Substitutions in a minibinder against a DUF3828 domain-containing protein

The target is a DUF3828 domain-containing protein from Gemmatimonadaceae.

Target sequence: MLLAACAKAEDSTPADVAMQFYVTLEISGVRDLPEPRALMAIEPYLVPALATQLSAAYARRDSATKTAPTEKPPLADGNPFSSLFEGHSTYSAKSTTMRGDTALVLVAFTNTDQKPAVMWSDTLVLVKPQTTWRIADIRYGSTWEFGYQGALSQLLKTP

Starting binder sequence: SEEEKLKRLIEAYEKFSEEYKNKKEARKRIYYAALPEAIRIYKKNPSEEVKKFIKEIKKDLKK

Every structure and binding outcome here comes from prediction rather than measurement.

The first step makes the substitution I30H in the binder's second helix, where the isoleucine only grazes target V23 and I27. Predicted affinity falls sharply relative to the starting design, which remains the baseline, the best design so far. The variant cannot be placed on the target with confidence, so there are no new contacts to read. A polar ring may fit poorly beside these two hydrophobic residues, at least in this version of the binder.

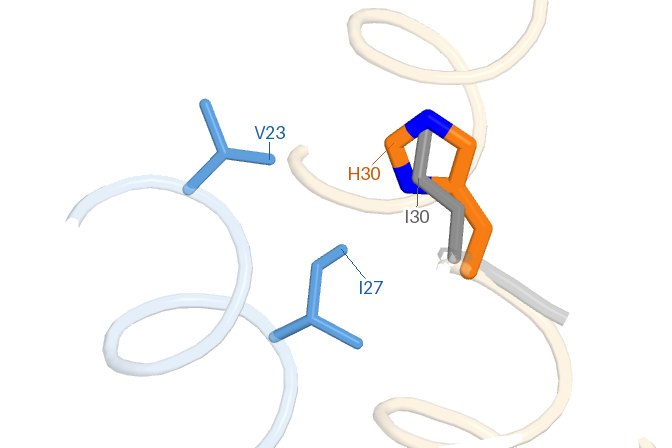
I30H laid onto the earlier design's pose, with the old side chain in gray, the new one in orange, and target V23 and I27 in blue. Each close-up shows one of several predicted models, with close polar atoms joined by dashes; the description keeps to bonds found in a majority of the models.

Step 2 tries R8K in the first helix, where the arginine has no lasting contact with the target. Swapping in lysine is predicted to leave a weaker binder, so it is dropped. The lysine sits close to target R31, and repulsion between the two positive charges is the likely cost. Even a substitution that preserves a charge can change where that charge sits.

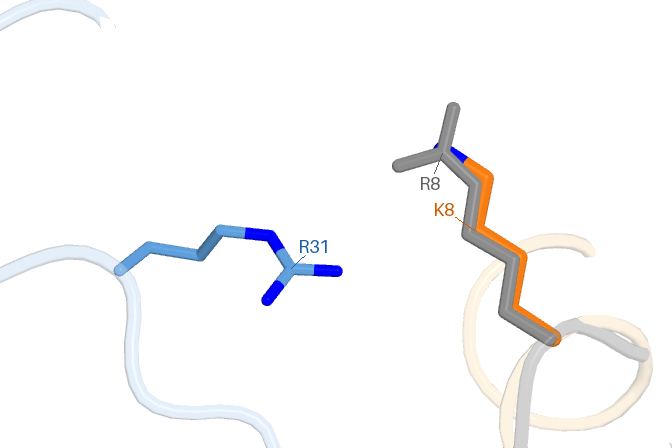
R8K beside target R31.

Step 3 pairs K24R with A33Y, both in the second helix. Binder K24 brushes target E10, while A33 rests against target I27. The predicted effect on binding is strongly detrimental, and neither is kept. No reliable bound arrangement emerges. Tyrosine may be too large for the space that alanine occupies, but the two substitutions cannot be judged separately.

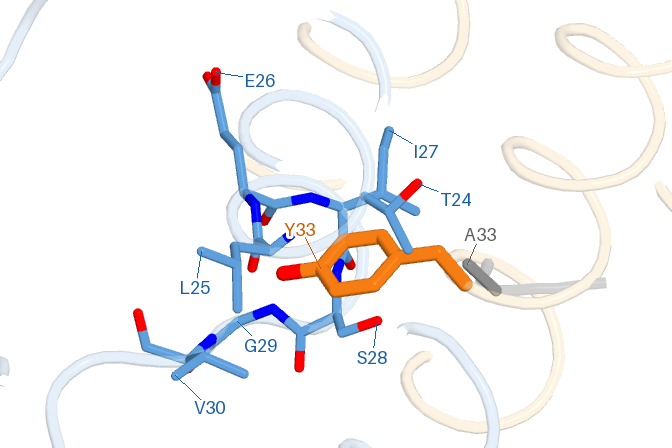
A33Y laid onto the earlier design's pose, with target residues T24 through V30.

Step 4 examines Y20I with R40Q. Binder Y20, in the first helix, lies against target Q20 and V23, and binder R40, in the second, is near the like charge of target R37. Modelled binding is greatly diminished, and the baseline stands. The variant's position on the target is uncertain. Losing the broad aromatic surface of Y20 is a plausible cause, although R40Q may contribute.

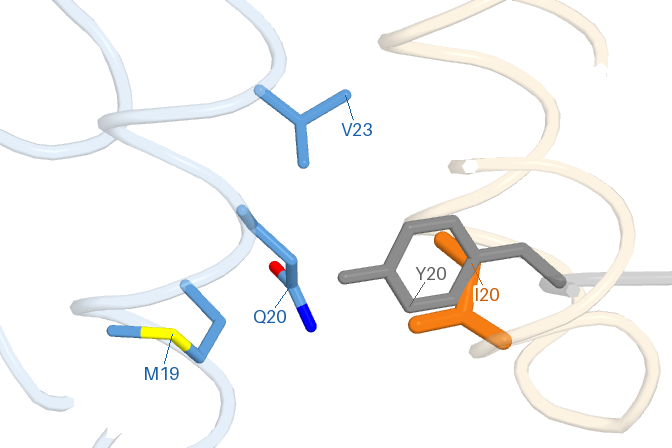
Y20I with target M19, Q20 and V23.

Step 5, F16D, replaces a first-helix phenylalanine that nestles against target V23, E26 and I27. The substitution is expected to be very harmful to binding and is set aside. No dependable complex is available to inspect, but the chemistry suggests two problems: aspartate gives up the ring's hydrophobic packing, and it would bring a negative charge toward target E26.

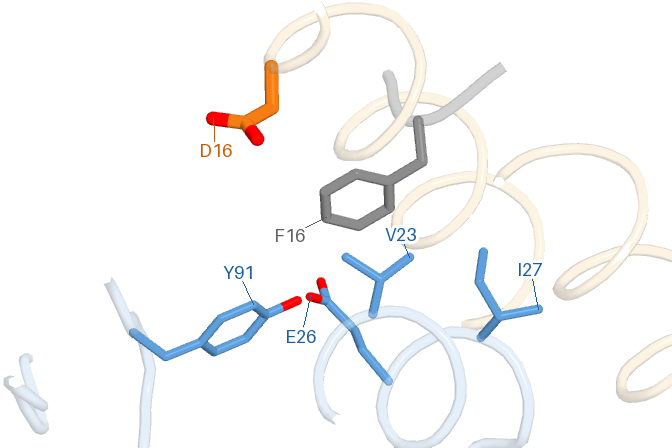
F16D laid onto the earlier design's pose, with target V23, E26, I27 and Y91.

Step 6 replaces the same ring with asparagine. For the F16N variant, predicted affinity drops far below the baseline, so phenylalanine stays. The asparagine touches target V23 and hydrogen bonds to target E26, which also gains a salt bridge from binder K15. However, position 16 no longer reaches target I27, and binder Y20 loses its packing against target Q20. Since a neutral replacement also fares badly, the missing ring probably matters beyond any question of charge.

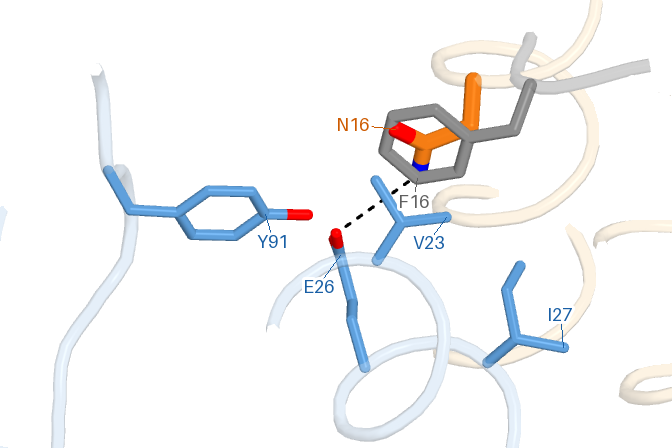
F16N with target V23, E26, I27 and Y91.

Step 7, I30V, trims a carbon from the isoleucine that skims target V23 and I27. Swapping in valine is predicted to leave about as good a binder, and the baseline keeps isoleucine. The valine settles against target I27, suggesting that either branched hydrophobic side chain can serve here.

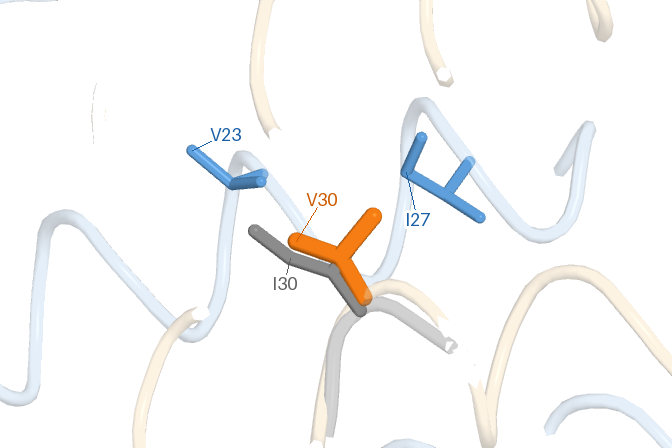
I30V with target V23 and I27.

Step 8 makes R40D, reversing the charge of the binder arginine that lies near target R37. The computed effect on binding is favorable, and R40D enters the baseline. The aspartate lies against target R37 and forms a salt bridge with it. The gain most likely comes from turning a repulsion into an attraction.

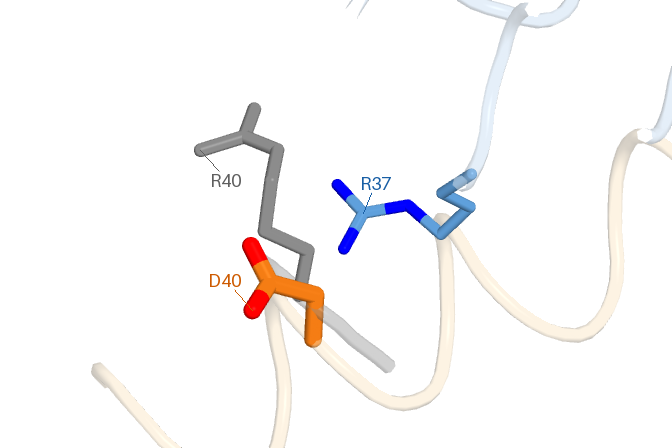
R40D beside target R37.

Step 9 examines F16Y, which adds a hydroxyl to the ring that contacts target V23, E26 and I27. Predicted binding is enhanced, and F16Y is carried forward with R40D. The tyrosine still packs against target V23 and E26, though no longer I27, and it hydrogen bonds to target E26 and Y91. Asparagine also offers a hydrogen bond to E26, so tyrosine's advantage seems to lie in adding polar contacts while keeping the ring.

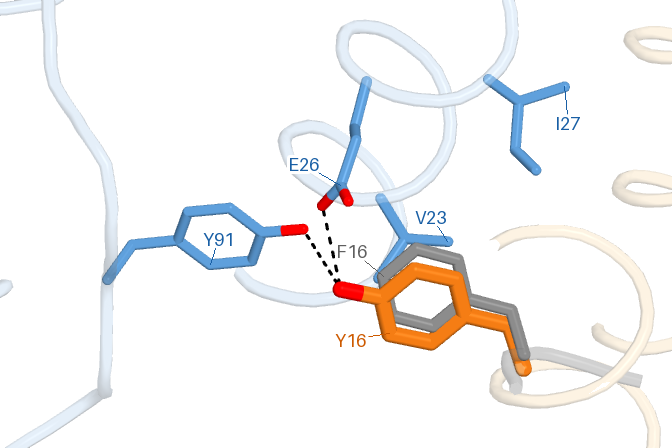
F16Y with target V23, E26, I27 and Y91.

Step 10 tries I30H on the updated baseline, where the isoleucine still makes only light contact with target V23 and I27. The substitution is predicted to be strongly detrimental and is not kept. Once more the binder has no trustworthy placement. Whatever disfavors histidine here, the gains at binder positions 16 and 40 do not appear to overcome it.

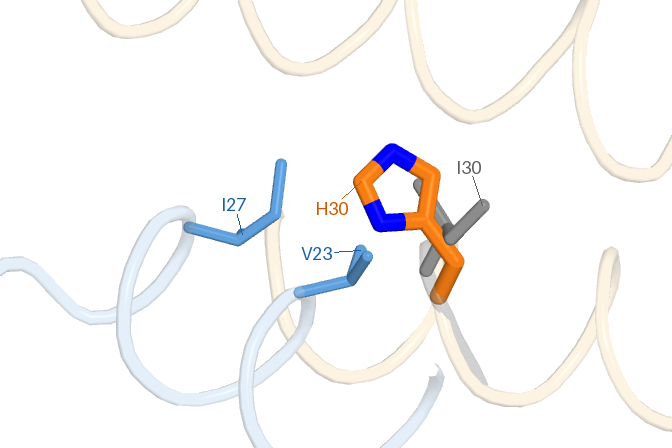
I30H laid onto the earlier design's pose, next to target V23 and I27.

Step 11, A33V, modestly enlarges the second-helix alanine that sits against target I27. Predicted affinity stays roughly level, so alanine remains. The valine reaches target T24 and A41 as well as I27, and binder R29 gains a hydrogen bond to the backbone of target A41. Meanwhile, binder L9, A26 and R29 lose their packing with target I27, Q20 and P44, respectively. The gains and losses may simply cancel.

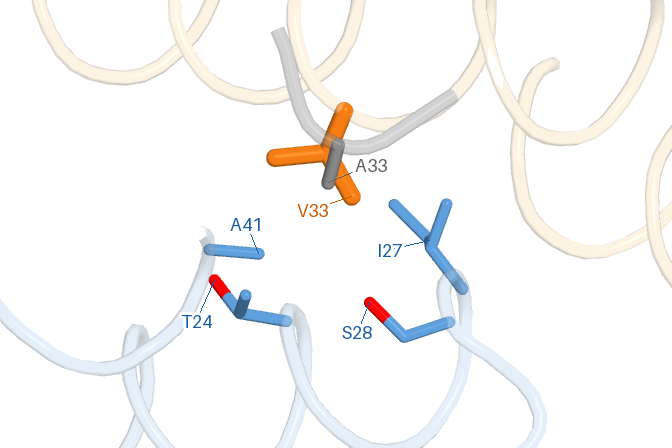
A33V with target T24, I27, S28 and A41.

Step 12 makes L9F in the first helix, where the leucine leans on target I27. Swapping in phenylalanine is expected to leave a much weaker binder, and it is discarded. Despite its size, the ring hardly touches target I27. Binder I30 gains packing against target V23, but binder D40 loses its packing against target R37. The rigid ring may shift how the helices sit, though these contacts do not fully explain so large a drop.

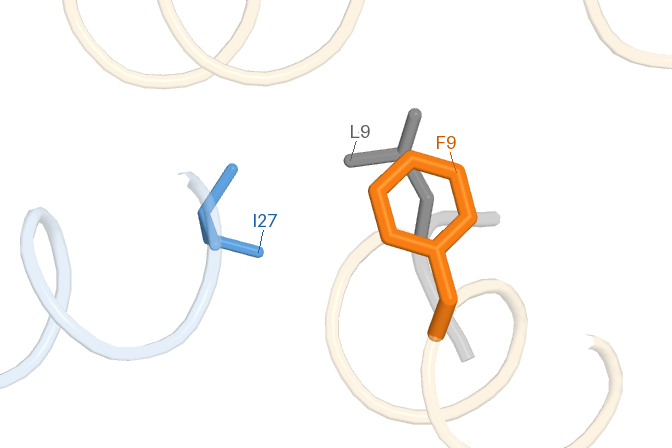
L9F beside target I27.

Step 13 combines A34M and P36S in the second helix. Binder A34 only just reaches target I27, and P36 lies against target R37. The predicted effect is favorable, and both join R40D and F16Y in the baseline. The methionine now packs against target I27, while the serine merely grazes target R37. Binder I30 and E37 gain packing with target V23 and I27, respectively, while binder L9, Y20 and R29 lose theirs with target I27, V23 and P44. Methionine may cover the hydrophobic surface better, and removing a proline may relax the helix, but neither is tested alone, so the credit belongs to the pair.

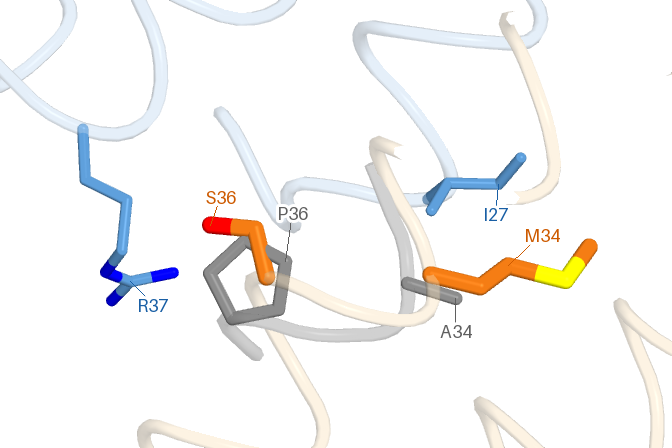
A34M and P36S with target I27 and R37.

Step 14 examines E37N. This second-helix glutamate lies along target I27 and S28 and forms a salt bridge with target R37. Modelled binding is diminished, so glutamate stays. The shorter, neutral asparagine makes only glancing contact with those residues, and the lost packing and charge pairing probably explain the decline. Binder L9 regains its packing on target I27 and binder R8 is no longer close to target R31, but these changes apparently do not compensate.

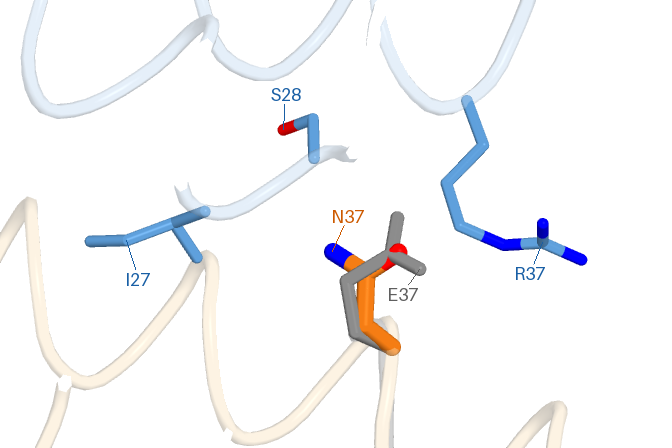
Binder E37N with target I27, S28 and R37.

Step 15, L9S, puts a small polar residue in place of the first-helix leucine, which in this baseline only brushes target I27. The substitution is predicted to be detrimental and is left out. The serine makes no consistent contact with the target, although binder R29 recovers its packing against target P44. Leucine's light contact may matter, or it may support the binder's own fold; the contacts do not settle which.

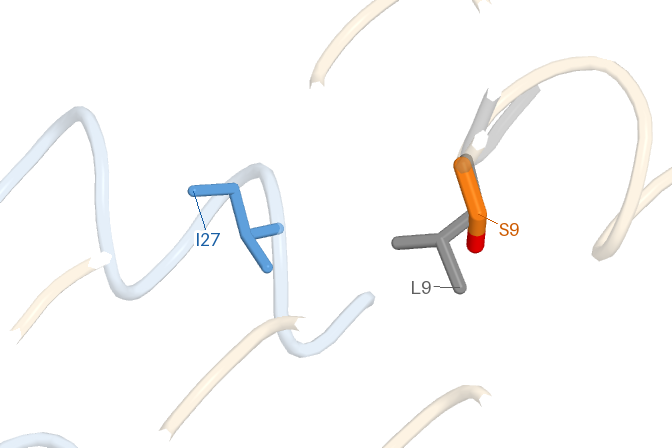
L9S beside target I27.

Step 16 combines I30H and A33V. Binder I30 now packs against target V23 and I27, while A33 lightly touches target T24, I27 and A41. Predicted affinity stays about level, and the baseline is unchanged. The histidine lies against target Q20, V23 and I27, the valine firms up the alanine's contacts, and binder R29 gains a hydrogen bond to target Q20. Histidine is thus tolerated here after twice faring very badly alone. A33V, the adopted A34M and P36S, or some combination may accommodate it, a reminder that a substitution's effect depends on its neighbors.

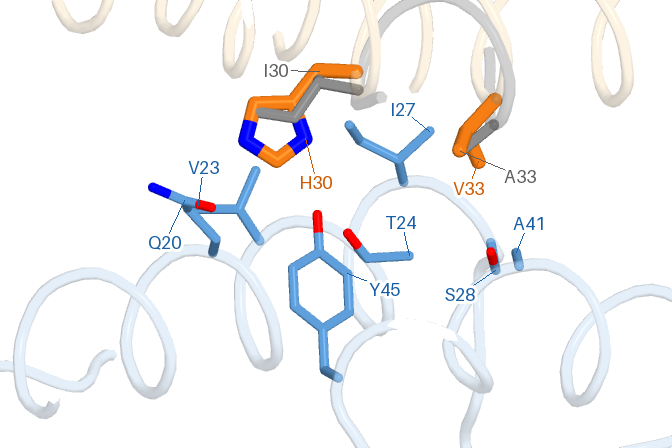
I30H and A33V with target Q20, V23, T24, I27, S28, A41 and Y45.

The best design overall is the one from step 13, carrying F16Y, A34M, P36S and R40D. It is predicted to bind far better than the starting design, and its interface is modelled with confidence.

Final binder sequence: SEEEKLKRLIEAYEKYSEEYKNKKEARKRIYYAMLSEAIDIYKKNPSEEVKKFIKEIKKDLKK

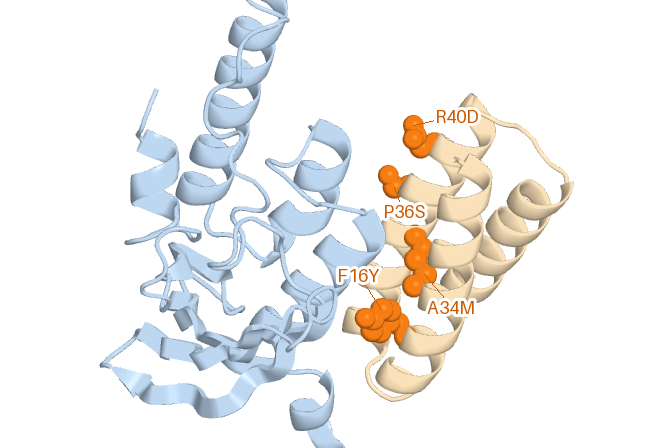
The whole final complex, with the target in pale blue, the binder in pale orange, and side chains that differ from the start as orange spheres.

The predictions favor a binder that covers the hydrophobic patch at target V23 and I27 and matches the polar groups around it. Binder position 16 does best with an aromatic ring, especially tyrosine, which also hydrogen bonds to target E26 and Y91. Position 30 suits isoleucine, with valine comparable where tried, and methionine at 34 is favored together with serine at 36. Acidic side chains at binder positions 37 and 40 pair with target R37. Binder Y20 and A26 against target Q20, binder R29 against target Y45, and a salt bridge from binder K23 to target D16 complete the interface, though none is tested alone.

The predictions disfavor aspartate or asparagine at binder position 16, phenylalanine or serine in place of L9, and lysine at 8. Position 33 accepts alanine or valine, while tyrosine there is suspect, and histidine at 30 is risky outside the one combination that tolerates it. Positive charge near target R31 and R37 appears best avoided. Binder R8 and K44, respectively, still sit near those arginines, and whether removing their charges would improve predicted binding remains untested.